Mutating a helical minibinder against Arabidopsis PAP11

The surface this binder covers on Arabidopsis thaliana PAP11 (probable plastid-lipid-associated protein 11, chloroplastic) is largely hydrophobic. It spans a helical stretch where phenylalanines sit among charged residues, and a region of strands and loops bearing leucines, aromatic rings and prolines.

Target sequence: CSIFANPAQRAKRKLLELISEEDRGLRTQKDPKKRDEIVNAIESMTVIGRSSITTDDSLSATWRLLWTTEKEQLFIIEKAGLFGTTAGDVLQVIDVNKRILNNVITFPPDGVFFVRSDIDIASPQRVNFRFNSAVLRGKNWELPLPPFGKGWFENVYMDGEIRVAKDIRGDYLIVDRAPYNWTESFV

Starting binder, 120 residues: DPLEELWKLLEALERFARALKLDPESPEAYLEAAKALLRLAKALARLAVEEDRAGNYQEALLLYFQAIWALFRALFELELALEQETDPSRREQLERLIKELEDKIREYLERARQLEEKLS

Folding the sequences together gives this model.
């Protein structure tokens, strides 16, 4: 480790500090000043990541949610208490070679909601996606749900630890690489 | 598959609402979507009660979870309506409806949990 942190490392640390107590974005929804601070830090990361390829094989991972502005995801996380649980890890499971994206919300100990999607690489930083199917699963049951949606996201910054993305609706996503792989296998 | 047929009906209802050329980002459009989902949830719950009475506990359980999911979707639509609504009286009405839907979700969840116990 260098004794002189470079500007990119400093910008990354600042971003991670800013989001660290935002409850994955739930607190940010009610704090426009904090949102502006985080968005400004994201723009710094965008500049650092400009011209990089963020859609190569290193995009294939189980990514774990650190922070987002996406309203539907945050609504599900916020309302987990109605179901007697809390939202656990929230994941994007990406395999570039198989052209797959699964969006996952876990509800310990047995619950999971996940959406299967196809993806294609549109540019060095942009991924198009289309939802194929969705499933809500509990301890002894599984409920297929109608899929809805398509769009794109751009990974404006990616390294060995984190990924920062912006999507077609102007929402932001910050994720890190989970220390595990998630699969949808059942029993 | 009866579950698959129910989801086809839900998709048709959502398409119908969109075909009415409602502005999908207006409080009125979100409210109408929520009302349709609430009506659907009540119908699903009535079917669940019928299956429960017939001893078809797995069928009843799945119908209750479908009703709960419809109510949960309705809540999301109401939150979007509330975000866009500026009139204090209308905001208060939306907040009351949100609470009503939350209470109904808790009610149906209790029934679903009782059915899960019968099945385990």
């Amino acid at each position: 480790c260098s004794i002189f942190a470079n500007p990119a490392q400093r910008a990354k640390r600042k971003l991670l500090e800013l989001i660290s107590e935002e409850d994955r974005g739930l607190r940010t929804q009610k704090d426009p000043k904090k949102r502006d601070e985080i968005v400004n830090a994201i723009e710094s990361m965008t500049v650092i990541g400009r011209s990089s390829i963020t859609t190569d094989d290193s995009l294939s991972a189980t990514w774990r949610l650190l922070w987002t502005t996406e309203k539907e995801q945050l609504f599900i996380i916020e309302k987990a208490g109605l179901f007697g649980t809390t939202a656990g890890d929230v994941l994007q499971v990406i395999d570039v070679n198989k052209r797959i994206l699964n969006n996952v919300i876990t509800f310990p100990p047995d619950g999971v909601f996940f959406v299967r999607s196809d993806i294609d690489i549109a540019s060095p930083q942009r991924v198009n996606f289309r939802f194929n199917s969705a499933v809500l699963r509990g301890k002894n049951w599984e409920l297929p749900l109608p899929p809805f949606g398509k769009g794109w996201f751009e990974n404006v910054y990616m390294d060995g630890e984190i990924r920062v993305a912006k999507d077609i609706r102007g929402d932001y996503l910050i994720v890190d690489r989970a220390p595990y792989n998630w699969t949808e296998s059942f029993v | 598959d009866p579950l698959e047929e129910l989801w086809k009906l839900l998709e048709a209802l959502e398409r119908f609402a969109r075909a009415l050329k409602l502005d999908p980002e207006s409080p009125e459009a979100y409210l109408e979507a929520a009302k349709a989902l609430l009506r659907l949830a009540k119908a699903l719950a009535r079917l669940a009660v019928e299956e429960d009475r017939a001893g078809n506990y797995q069928e009843a359980l799945l119908l209750y979870f479908q009703a709960i999911w419809a109510l949960f979707r309705a809540l999301f639509e109401l939150e979007l309506a509330l975000e866009q609504e500026t009139d204090p009286s209308r905001r208060e009405q939306l907040e009351r409806l949100i609470k009503e839907l939350e209470d109904k979700i808790r009610e149906y969840l209790e029934r679903a949990r009782q059915l899960e116990e019968k099945l385990s």

Binder helix 3 supplies most of the starting interface. Its F72 and F76 meet the target's helical stretch around F75, while its F65 and W69 face target W141 and the strands, respectively. Binder helix 4 reaches target K79, L82, F83 and W141, and helix 1 touches target P146. Every structure and binding effect described here is a computational prediction, not a measurement.

Design 1. The mutation W7→F, in binder helix 1, probably makes a poorer predicted binder than the start. The tryptophan rests against target P146, whereas the phenylalanine meets target P144 and L145, leaving P146 to binder L10. The broader indole ring may cover this proline better. The starting design remains the running best.

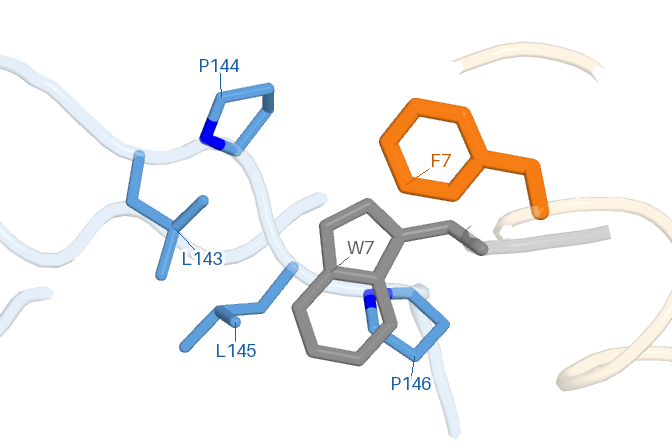
Binder W7→F beside target L143, P144, L145 and P146, with the old side chain gray, the new one orange and the target residues blue. Throughout, dashed lines are the polar contacts of just the one model drawn; the text goes by what most predictions agree on, which may be fewer bonds.

Design 2. With L9→A/A33→L/A70→Y, in helices 1, 2 and 3, the binder is predicted to bind far more tightly. Positions 9 and 33 have no lasting contact with the target before or after, while the new tyrosine just reaches target P146. Elsewhere, binder W7, L61 and L62 gain contacts with target P144, W141 and L143, respectively. Altered packing among the helices may seat the binder better, but this design cannot apportion the credit. All three mutations enter the running best.

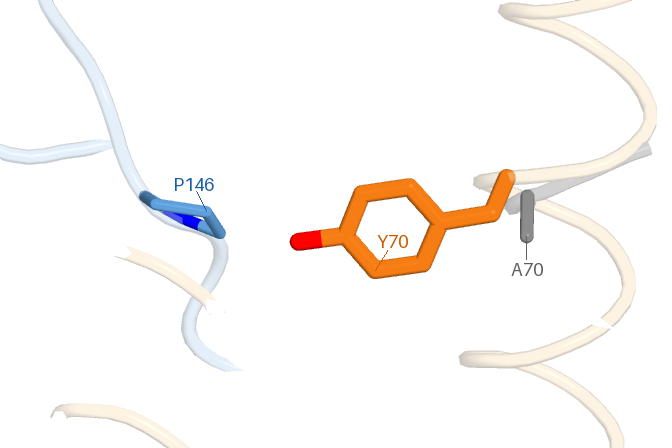
Binder A70→Y with target P146.

Design 3. Predicted binding is essentially unchanged by L3→E/A17→L, both in helix 1. Neither position engages the target with either side chain. The same helix loses contacts from W7, E11 and R18 to target P144, P146 and F148, suggesting that these particular contacts contribute little. Neither mutation is kept.

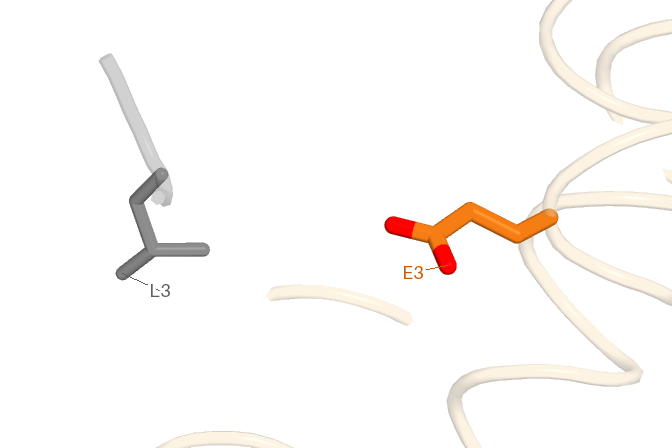
Binder L3→E, with the old binder laid onto the new pose and no target residue near enough to draw.

Design 4. F16→L/Y70→A is predicted to destabilize the complex. Position 16, in helix 1, stays out of contact, while alanine at 70 gives up the tyrosine's light touch on target P146. Binder W69 picks up that proline, but L61 loses target W141 and helix 1 loses contacts with target P146 and F148. Removing the tyrosine ring is a plausible cause, though F16→L may share the blame. The running best stays design 2.

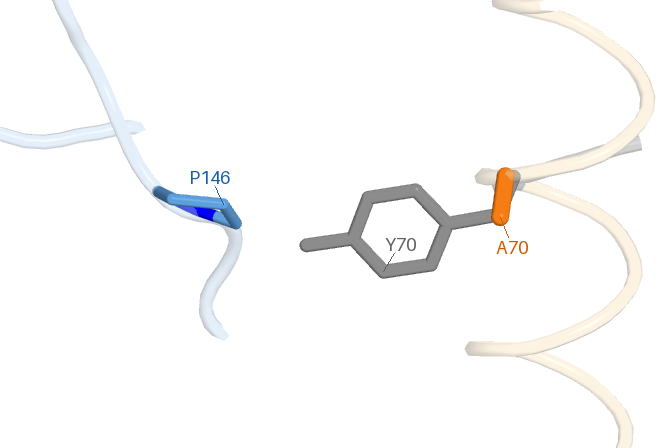
Binder Y70→A with target P146.

Design 5. The helix 3 pair Y70→L/E77→Q is inferior by the score. Leucine makes no steady contact with target P146, and position 77 loses its charge without engaging the target in either form. Binder L61 and L62 come away from target W141 and L143, and binder E116 loses a hydrogen bond to the backbone of target K139. A looser fit along this segment could explain the result. The pair is set aside.

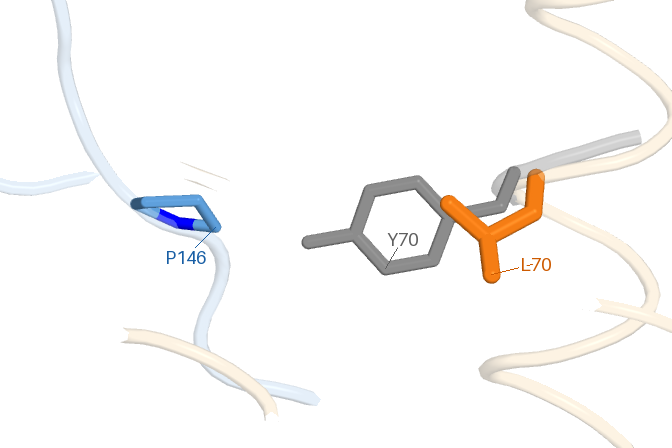
Binder Y70→L with target P146.

Design 6. I68→M/Y70→L/E77→Q, all in helix 3, gives a slightly better predicted binder than design 2. Methionine lies against target F83, as isoleucine does, and position 70 again loses target P146. Binder R73 gains a salt bridge to target E72, while binder E79 loses one to target K79. Because only I68→M separates this design from design 5, the methionine accounts for the recovery. Its flexible, unbranched chain may fit the aromatic ring better than the β-branched isoleucine. This becomes the running best, with all three mutations.

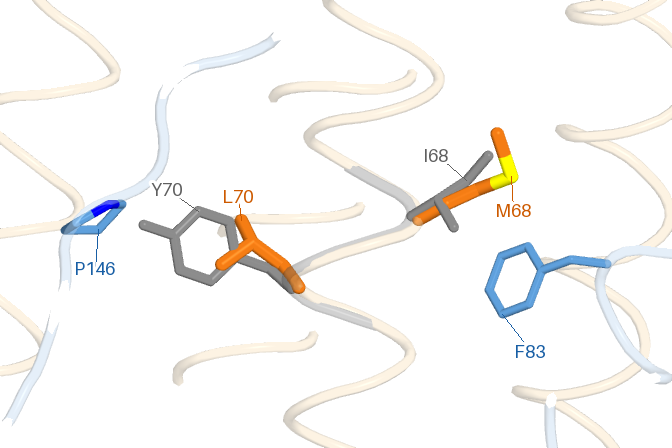
Binder I68→M/Y70→L with target F83 and P146.

Design 7. Predicted binding is far weaker after F76→I in helix 3. The phenylalanine spans target K71, E72 and F75, but isoleucine reaches only F75, and the salt bridge from binder R73 to target E72 also goes. Lysine and glutamate have nonpolar stems beneath their charged tips, and a broad ring can probably cover both while meeting an aromatic neighbor. Being hydrophobic is evidently not enough here, and F76 stays.

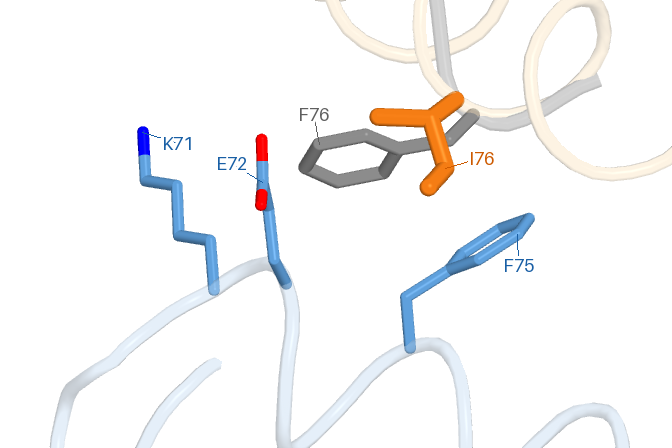
Binder F76→I with target K71, E72 and F75.

Design 8. L109→M, in helix 4, is about level with the running best by the score. Both side chains sit against target F83, and added contacts from binder R15 and L62 to target F148 and L143 bring no clear benefit. Leucine and methionine are similar in bulk and seem interchangeable here, so the gain from methionine at 68 does not extend to every partner of that ring. L109 is retained.

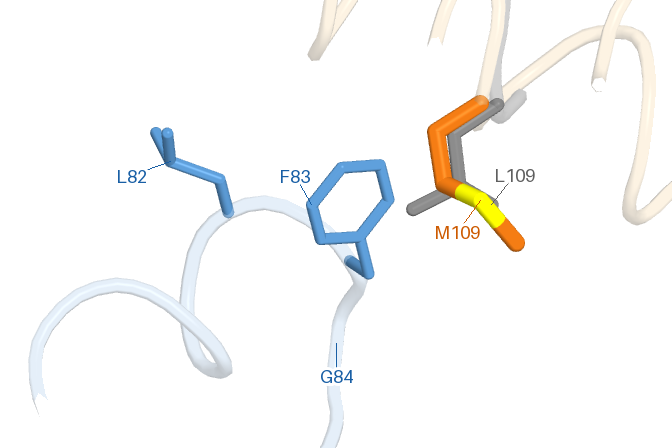
Binder L109→M with target L82, F83 and G84.

Design 9. L3→E/L47→A, in helices 1 and 2, is predicted neither to stabilize nor to destabilize the complex appreciably. Both positions remain off the interface. Binder R18 gains a hydrogen bond to the backbone of target K150, and binder K21 a salt bridge to target E70, while binder I105 loses target L82. These changes may cancel, or the polar contacts may be worth little in competition with water. Design 6 remains the running best.

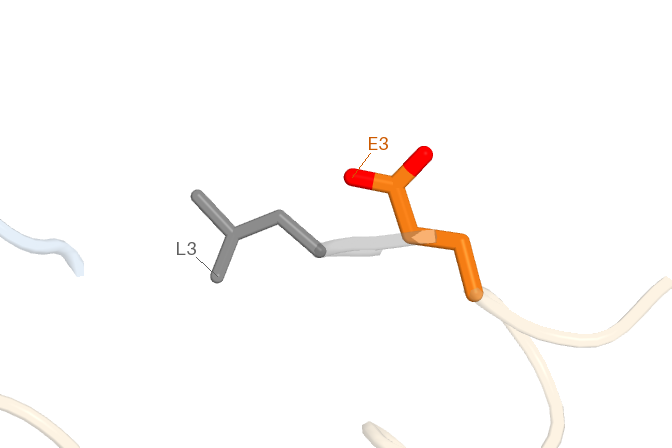
Binder L3→E, shown by overlaying the old binder on the new pose, with no target residue within drawing range.

Design 10. With L70→Y alone, the binder is predicted to bind slightly more tightly. The restored tyrosine grazes target P146, and binder L62 regains target L143, although the bridge from binder R73 to target E72 disappears. This single mutation isolates a small advantage of tyrosine over leucine. Aromatic rings pair well with proline, but so light a contact suggests that the tyrosine may also help position helix 3. This is the new running best.

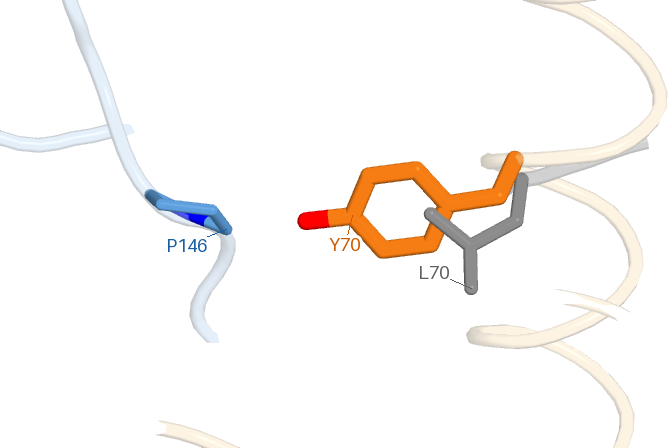
Binder L70→Y with target P146.

Design 11. E14→I/F65→W leaves predicted binding about where it is. In helix 1, position 14 loses a faint contact with target F148. In helix 3, the tryptophan keeps the phenylalanine's contact with target W141 and extends to target F83 and L136. Either the wider reach adds little or the two mutations offset each other, and neither is carried forward.

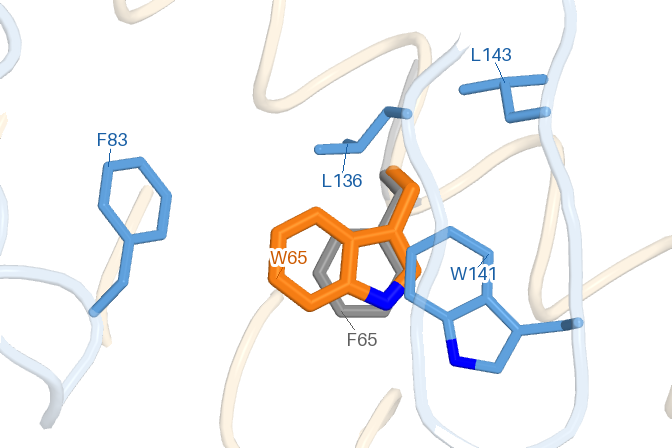
Binder F65→W with target F83, L136, W141 and L143.

Design 12. E79→L/R113→V yields a predicted binder comparable to the running best. Leucine at binder position 79, in helix 3, leans on target F75 just as glutamate does. Valine in helix 4 cannot make the arginine's hydrogen bond to the backbone of target F83. A more hydrophobic partner for target F75 might compensate for that loss, or both changes might be minor. The running best is unchanged.

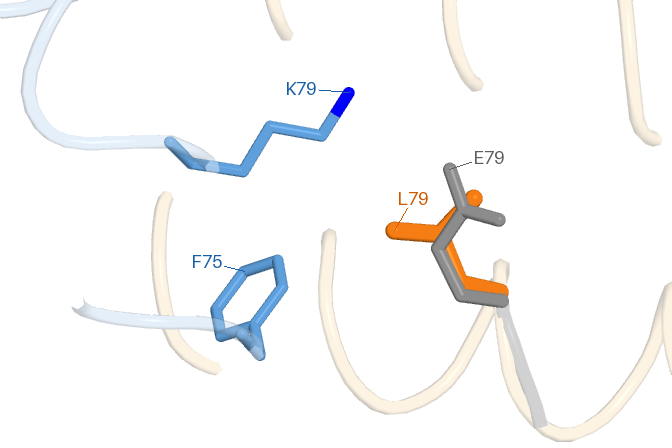
Binder E79→L with target F75 and K79.

Design 13. The binder carrying F16→L/M68→I/Q77→Y is predicted to bind more weakly. Positions 16 and 77 still make no lasting contact, and position 68 still meets target F83. Binder R73 and E79 even gain salt bridges to target E72 and K79, so the contacts do not explain the decline. It agrees with the earlier preference for methionine at 68, though the other mutations may contribute. None is kept.

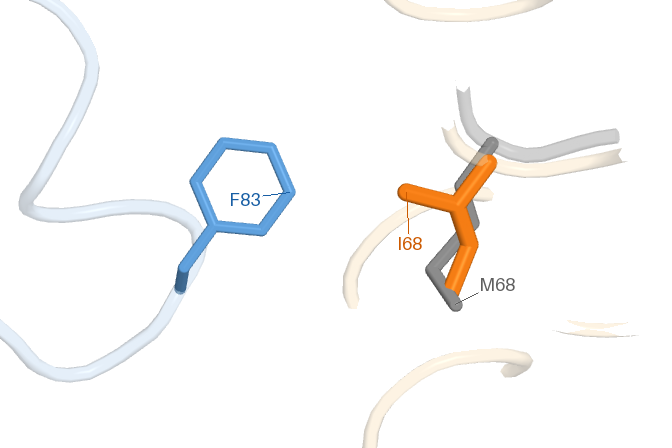
Binder M68→I with target F83.

Design 14. F16→L/Y70→L is slightly inferior by the score. Position 16 remains away from the target, position 70 loses its touch on target P146, and binder E14 settles against target F148. The small decline mirrors the small gain in design 10, so losing the tyrosine could explain it without much effect from F16→L. Both mutations are dropped.

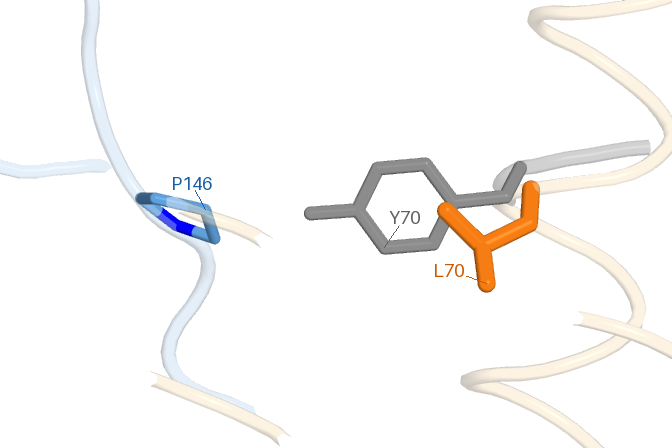
Binder Y70→L beside target P146.

The best overall is design 10, which differs from the start by L9→A/A33→L/I68→M/A70→Y/E77→Q. It is a far better predicted binder than the start, and its interface is modelled with confidence.

Final sequence: DPLEELWKALEALERFARALKLDPESPEAYLELAKALLRLAKALARLAVEEDRAGNYQEALLLYFQAMWYLFRALFQLELALEQETDPSRREQLERLIKELEDKIREYLERARQLEEKLS

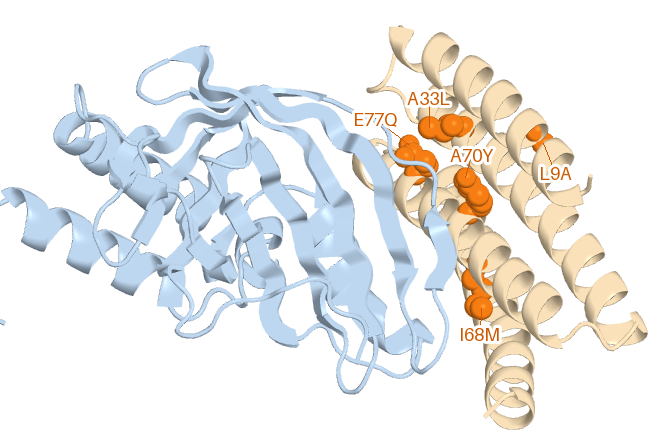
The whole final complex, with the target pale blue, the binder pale orange and the side chains that differ from the start as orange spheres.

Against this surface, the predictions favor a helix with a broad aromatic and hydrophobic face. Binder F76 needs the reach of its ring to cover target K71, E72 and F75. Binder F72, L75 and W69 also occupy the heart of the modelled interface, although no design tests them, and L61, L62 and F65 cover target W141 and L143. Against target F83, methionine is preferred to isoleucine at binder position 68, while leucine or methionine serves at 109. Tyrosine is the favored residue at 70, near target P146, and is best kept with binder A9 and L33, since the largest predicted gain comes from the three together.

Binder E83 and E102 complement target K71 and K79, but additional salt bridges do not reliably strengthen predicted binding, and neither does a wider spread of contacts. The predictions argue most strongly against replacing binder F76 with the smaller, branched isoleucine, and also against returning to isoleucine at 68 or trading Y70 for an aliphatic side chain.